Researcher: This site on the bacterial twitching motility protein PilT mixes greasy side chains with charged groups and exposed backbone. How can a small binder cover such a surface and make up for the water it displaces?

The target sequence is: MVYVVDTHSFVWFLEDNPRLGAQAKTILSDPSARLVIPTIVLAEIVFLYARKRIGVDVQSVLSHVARSVNCVIYPLDQTVVEFLPTELDIHDAIIVATAKVFRDVLGEEVRIITKNAQIAASGLIPIVW

The starting minibinder, 63 residues long, is: MSRRERRRAVRKVASQLREADYPVSDKVIRALQNIAENFRTEEQYDAWMAPLVELYRRRKAAQ

Structure prediction before any mutation:
């Protein structure tokens, strides 16, 4: 099982924030869970931190990923662009399309760790919270 | 892992996927390369590439 994270799931995990869902916390704490961090999530962290909306800066995230064998950063590459579901706004579409690369190109079983109602309602990739 | 070592690792995984009858397209190679760019240690390679190869070996055995 591969898990793709969204911005708030990863930030709330690093902050030990009680708003993080119970299943999400269990998975993010499991060193055997394979976690994918889309580069759009990193970009959003830069902007949220600059606007004082979160307490986690992007360098803290990059340091965490560098220490974690089970984490990879996946870029907004040409394949992600080709998989974008246009029924979603662009931010949510990039998260889902990144998951589609792992599911449809690499054949992995994939879930998205998110509270996002639009991603859940899309039915495109199963979510967990 | 050096850049050269990461390239070797991608080629090794691609070969193992072909042995398991998975077609290795340019999209597969790009995805493997993007994952491998994260690797600094053999443990990171084992966490990501070995489970993928095992997945396809199991699928082939179930046919």

Modeller: It lays its second and third helices against the target's strands, helices and adjoining loops. Every structure and outcome here comes from prediction, and none is measured.

Researcher: What does R59Q do, in the binder's third helix?

Modeller: It gives a predicted loss. Arg59 hydrogen-bonds to the backbone of target Gly107, whereas glutamine makes no lasting contact, perhaps because it is too short. Binder Trp48 also loses touch with target Val2.

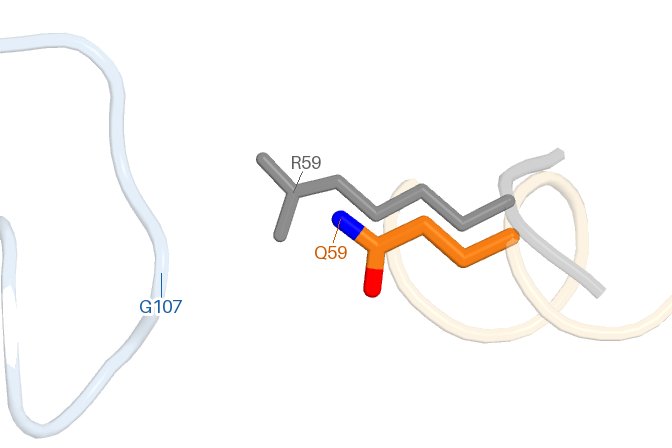
R59Q beside target Gly107, with the old side chain gray, the new one orange and target residues blue. In every panel, a dashed line is a polar contact in that particular model; some don't hold up in repeat predictions, and the text doesn't count them.

Researcher: And N38K, in the second helix?

Modeller: That mutant scores far below the starting design. Asn38 rests against target Val72 and hydrogen-bonds to the backbone of target Ile73. With lysine, no reliable binding pose emerges. A long, charged chain probably cannot replace a compact amide against this strand.

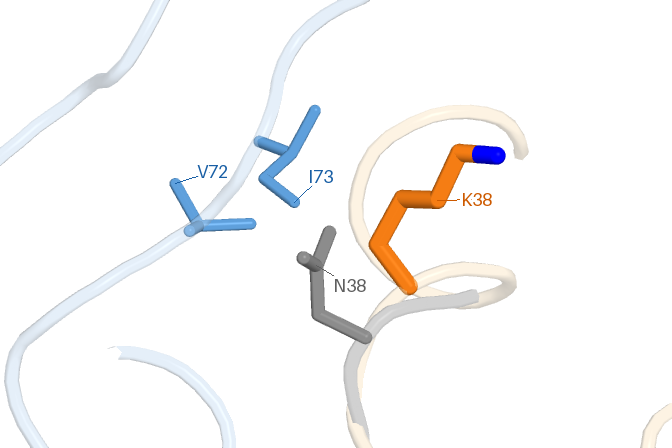
N38K with target Val72 and Ile73.

Researcher: How does L52F fare, in the third helix?

Modeller: Predicted binding is reduced. Phenylalanine touches target Leu106 and Glu108 just as leucine does, but binder Trp48 loses target Val2, and binder Arg59 loses its bond to target Gly107. The bulkier ring may nudge the helix without reaching any new partner.

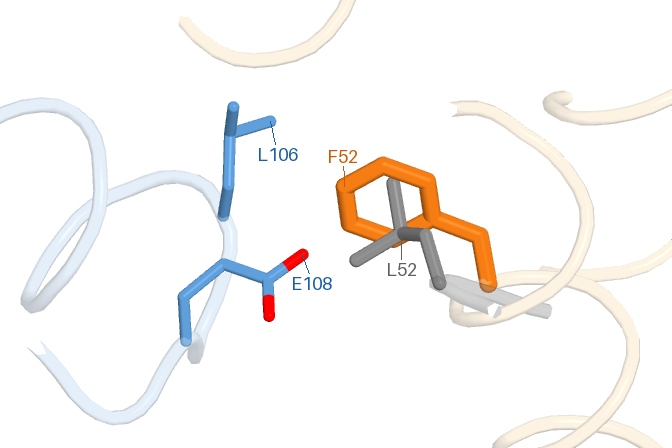
L52F with target Leu106 and Glu108.

Researcher: What about N38L?

Modeller: The modelled interaction gets much weaker, and the binder's placement becomes uncertain. Leucine is close to asparagine in size, but its side chain cannot hydrogen-bond to target Ile73, which suggests that filling the space is not enough.

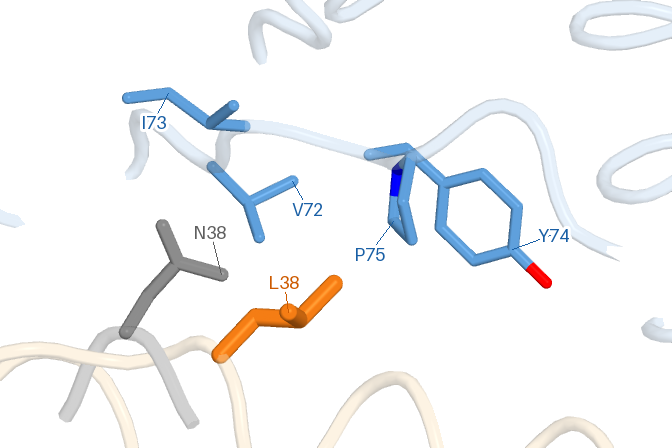
N38L with target Val72, Ile73, Tyr74 and Pro75.

Researcher: And N38D at the same position?

Modeller: A large predicted loss, again without a dependable pose. Aspartate keeps asparagine's shape but trades the amide's hydrogen-bond donor for a negative charge. The likely reading is that the backbone of target Ile73 needs a donor opposite it.

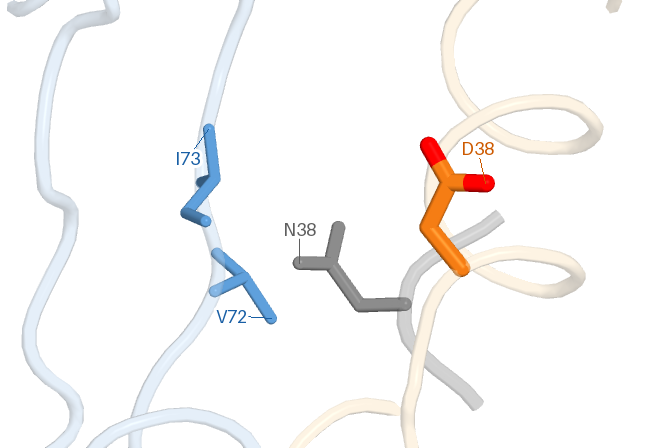
N38D laid onto the earlier design's pose, with target Val72 and Ile73.

Researcher: What happens with K27E, in the second helix?

Modeller: It is predicted to be very harmful. Lys27 lies against target Thr79 and Val105 and forms a salt bridge with target Glu82. The mutant has no convincing pose, plausibly because reversing the charge turns that attraction into repulsion.

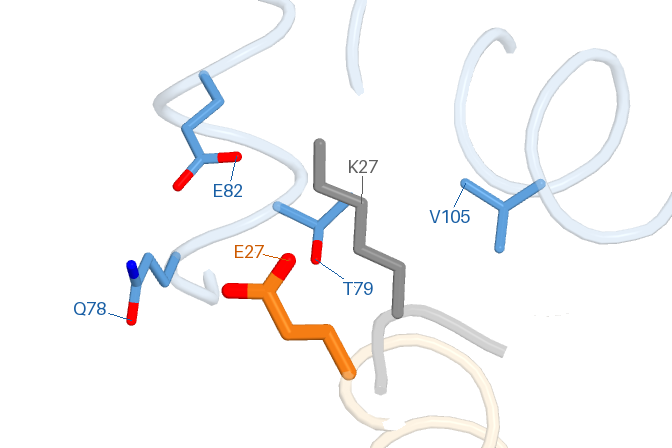
K27E laid onto the earlier design's pose, with target Thr79, Glu82 and Val105.

Researcher: How does N38Y compare with the running best?

Modeller: It scores far below. Tyrosine touches target Ile73 but lacks asparagine's backbone bond and its contact with target Val72. Binder Glu43 picks up target Val69, while binder Arg30 leaves target Asp77 and binder Tyr56 loses its bond to target Leu106. Like the other replacements here, this points to a need for a small, neutral amide.

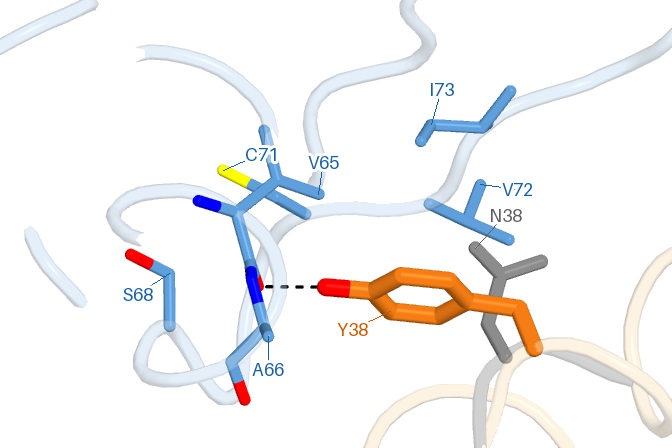
N38Y with target residues including Cys71, Val72 and Ile73.

Researcher: What of Y22L, in the loop before the second helix?

Modeller: The modelled interaction gets weaker. Tyr22 hydrogen-bonds to the backbone of target Val105, and leucine, shorter and without a hydroxyl, finds no stable partner. Binder Trp48 also loses target Val2. New contacts from binder Leu55 to target Gly107 and from binder Tyr56 to the target's Val105 backbone apparently do not compensate.

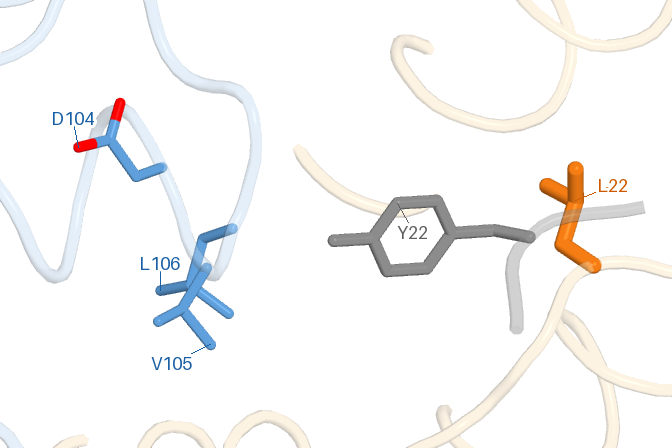
Y22L with target Asp104, Val105 and Leu106.

Researcher: And I35D, in the second helix?

Modeller: Predicted binding is sharply reduced. Ile35 sits against the rings of target Tyr74 and Phe102, and with aspartate the binder cannot be placed with confidence. Stripping water from a carboxylate to bury it on an aromatic patch is probably too costly.

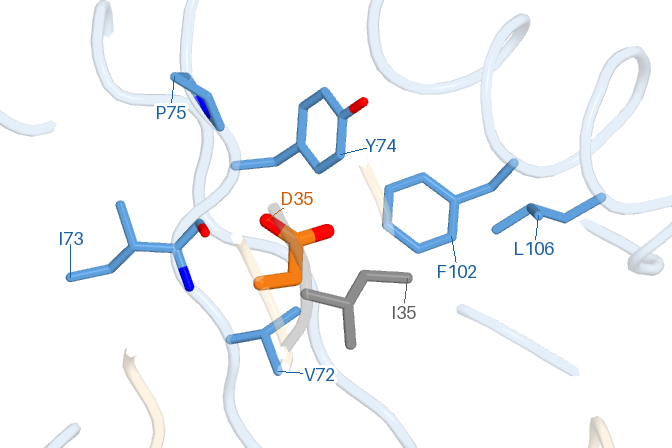
I35D laid onto the earlier design's pose, with target residues including Tyr74 and Phe102.

Researcher: What does R30W do on that helix?

Modeller: It brings a large predicted loss. Arg30 lies against target Asp77 and hydrogen-bonds to target Thr79, while tryptophan holds neither. Binder Tyr22 also loses its bond to target Val105, and binder Lys27 its packing against target Thr79 and Val105. A rigid ring seems ill suited to this polar, acidic patch.

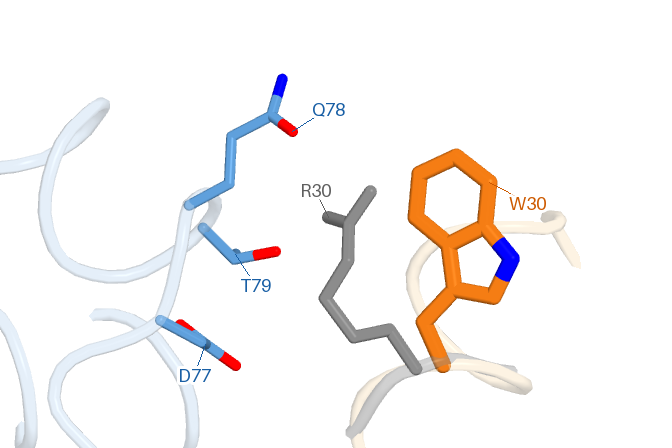
R30W with target Asp77, Gln78 and Thr79.

Researcher: How about W48F, in the third helix?

Modeller: This mutant scores far below the running best. Trp48 spans target Val2, Arg34, Leu35, Val36, Asn70, Val72 and Phe102, and phenylalanine keeps no firm hold on any of them. The binder shifts, with its Tyr22 and Lys27 losing contacts as its Leu32, Ile35 and Arg40 find new ones. The smaller ring may be unable to anchor the original arrangement.

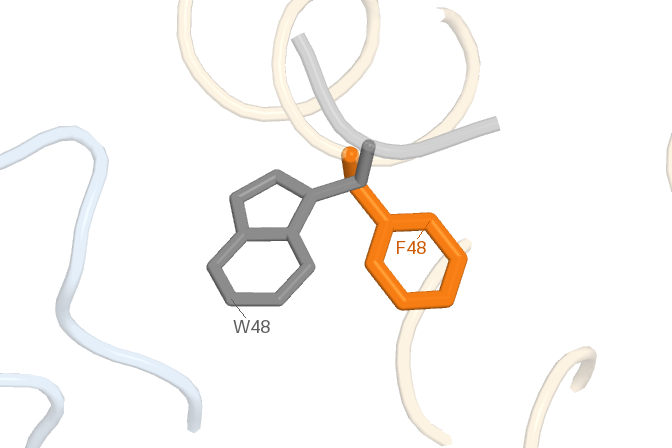
W48F with the old binder laid onto the new pose and no target residue close enough to be drawn.

Researcher: What about L52Q?

Modeller: Predicted binding is improved, and this mutant becomes the running best. Leucine only rests against target Leu106 and Glu108. Glutamine keeps the Glu108 contact and hydrogen-bonds to the backbone of target Leu106 and Gly107. Its amide appears to satisfy polar groups that leucine or phenylalanine can merely cover.

Elsewhere, binder Tyr22 gains a bond to the target's Gly107 backbone, and binder Ile35 reaches target Val72. The binder gives up contacts from Arg30 to target Asp77, Trp48 to target Val2 and Tyr56 to the backbone of target Leu106.

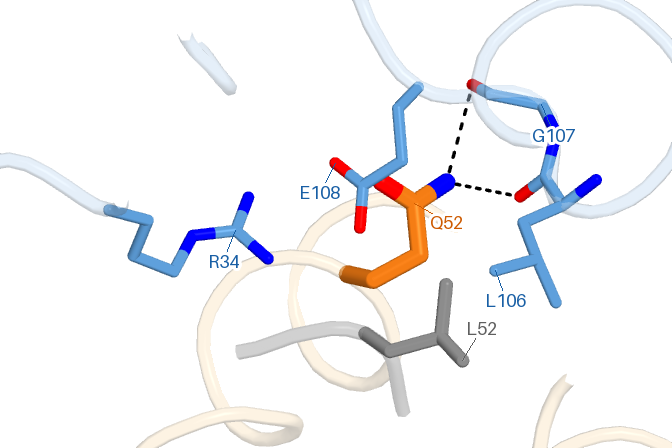
L52Q with target Arg34, Leu106, Gly107 and Glu108.

Researcher: With Gln52 carried forward, what does W48S do?

Modeller: It is predicted to be harmful. In this design Trp48 covers target Arg34 through Val36 and Asn70 through Val72, whereas serine only grazes target Arg34, Val69 and Val72. Binder Gln52 loses its bond to target Gly107, though binder Tyr22, Tyr56 and Arg59 gain contacts nearby. Both replacements of Trp48 suggest that its broad ring matters, but their different backgrounds prevent a direct comparison.

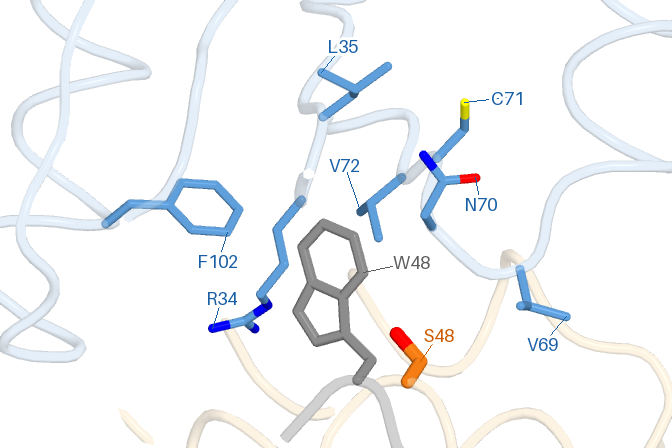
W48S with target residues including Arg34, Val69 and Val72.

Researcher: And Y56E, further along the third helix?

Modeller: The modelled interaction gets far weaker, with no trustworthy pose. Tyr56 only brushes target Leu106 and Gly107, so lost contacts hardly explain this. A negative charge may be unwelcome beside that hydrophobic side chain and the nearby backbone oxygens.

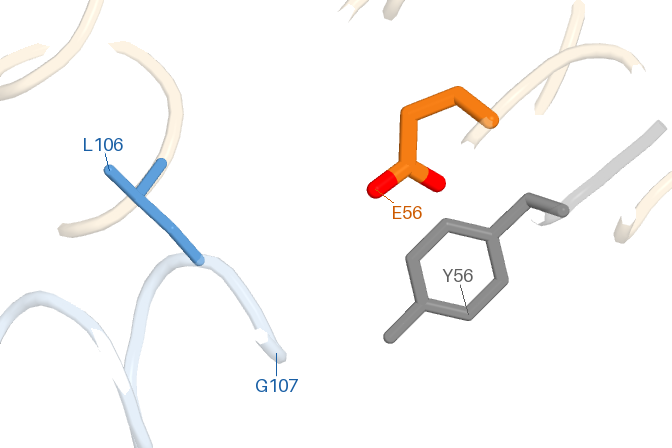
Y56E laid onto the earlier design's pose, with target Leu106 and Gly107.

Researcher: What comes of Q44W, early in the third helix?

Modeller: A predicted loss. Gln44 touches target Val69, and tryptophan extends that to target Ala66 and Ser68. Binder Trp48, Tyr56 and Arg59 gain bonds to the target backbone, but binder Ile35 and Phe39 come off target Val72, and binder Tyr22 loses its bond to target Gly107. The contacts surrendered may be worth more than those added.

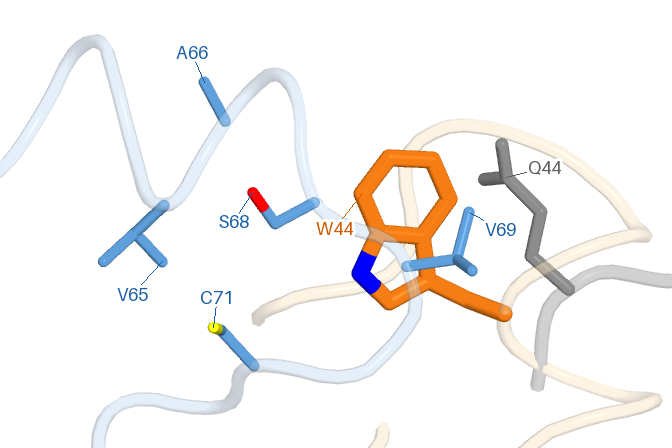
Q44W with target residues including Ala66, Ser68 and Val69.

Researcher: How does Y56L fare?

Modeller: It scores above the running best and takes its place. Like tyrosine, leucine only skims target Leu106, so its own contacts do not explain the result. Binder Tyr22 now settles against target Leu106 and Gly107, and binder Leu32 also reaches that leucine, while binder Trp48 loses target Leu35 and Cys71. A smaller, nonpolar residue may let its neighbours close in without the cost of glutamate's charge.

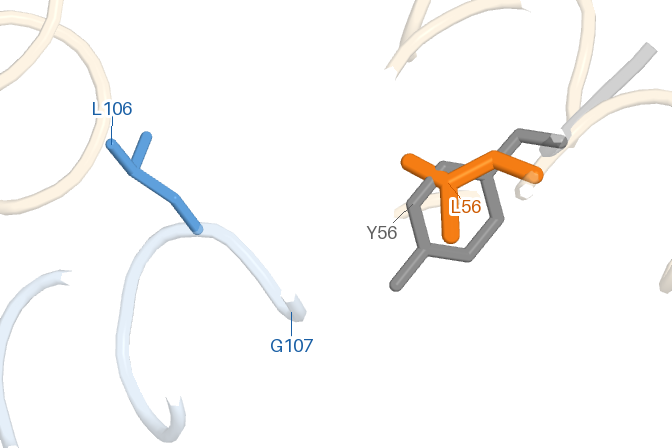
Y56L with target Leu106 and Gly107.

Researcher: Keeping Gln52 and Leu56, what about F39L, in the loop between the second and third helices?

Modeller: Predicted binding is greatly reduced. Phe39 leans on target Val72, and leucine makes no persistent contact, probably for lack of reach. Binder Tyr22 also loses its hold on target Leu106 and Gly107. Binder Glu43 and Trp48 gain contacts, which appear to be poor substitutes.

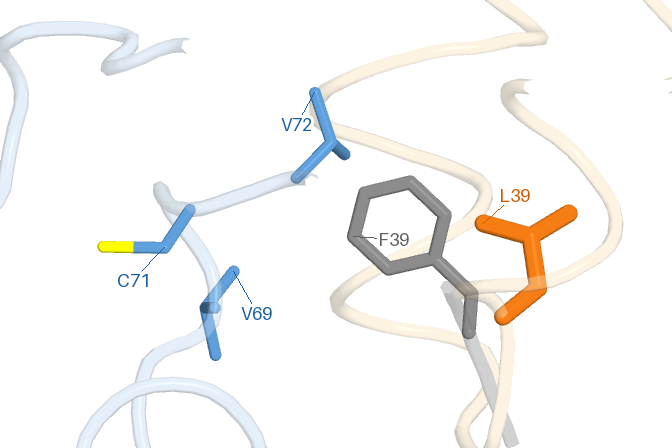
F39L with target Val69, Cys71 and Val72.

Researcher: And V28A, in the second helix?

Modeller: That change is predicted to be very harmful. Val28 presses against target Val105, while alanine scarcely reaches it or target Leu106. Binder Tyr22 loses its backbone bonds to target Val105 and Gly107, although binder Ala31 and Trp48 add contacts elsewhere. Valine's branches may brace this whole end of the interface.

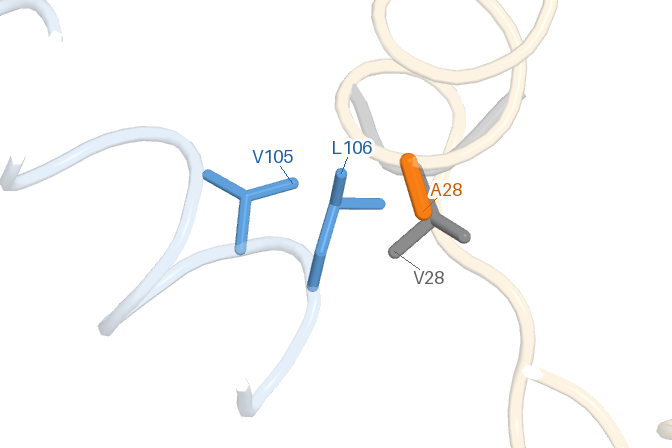
V28A with target Val105 and Leu106.

Researcher: What does Q44D do?

Modeller: Predicted binding is essentially unchanged, so the running best keeps Gln44. Aspartate makes only glancing contact with target Val69, where glutamine rests against it. That contact seems to contribute little, and the position accepts a small charged residue more readily than a bulky tryptophan.

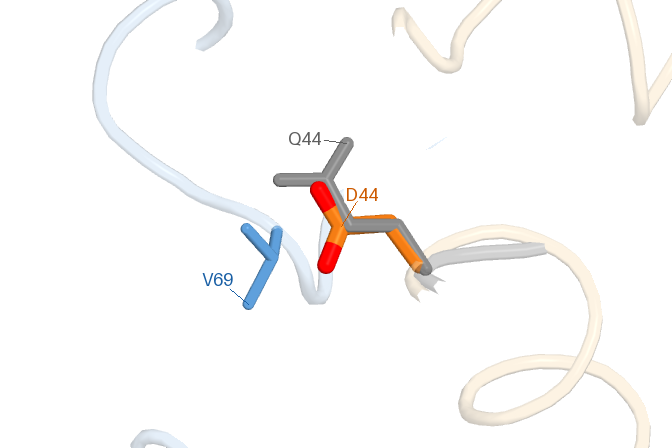
Q44D with target Val69.

Researcher: Which design is best overall?

Modeller: The one carrying L52Q and Y56L. Its predicted binding is far better than the starting design's, and its interface is modelled with confidence.

Its sequence is: MSRRERRRAVRKVASQLREADYPVSDKVIRALQNIAENFRTEEQYDAWMAPQVELLRRRKAAQ

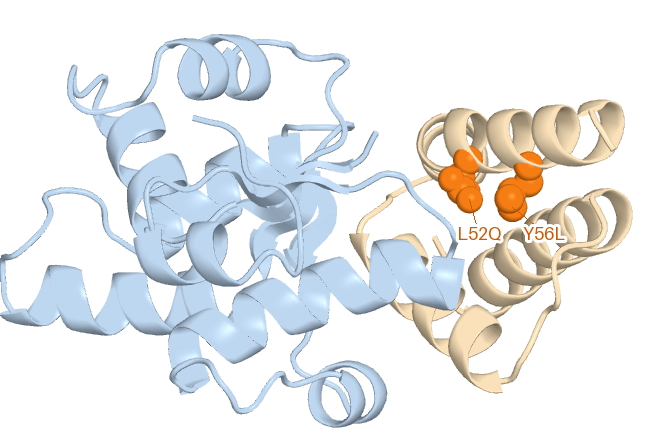
The final complex, with the target pale blue, the binder pale orange and the changed side chains, Gln52 and Leu56, as orange spheres.

Researcher: So what does this target want from a binder?

Modeller: The predictions favor a hydrophobic centre bordered by well-placed hydrogen bonds. On the binder, that means a broad tryptophan at 48, a nonpolar isoleucine at 35 and a phenylalanine at 39 over the surface around target Val72, plus a valine at 28 against target Val105.

For the target's exposed backbone, they favor neutral polar partners: binder Asn38 for target Ile73, and binder Tyr22 and Gln52 for target Val105 through Gly107. Binder Lys27 and Arg30 suit the acidic region around target Thr79 and Glu82. Leucine is preferred at binder position 56, probably for indirect reasons, and position 44 takes glutamine or aspartate.

They disfavor negative charge at binder positions 27, 35, 38 and 56, smaller side chains at 28, 39 and 48, and bulky rings at 30, 38, 44 and 52. Touching more of the target does not by itself bring a predicted gain, so each change is best judged together with what happens to its neighbours.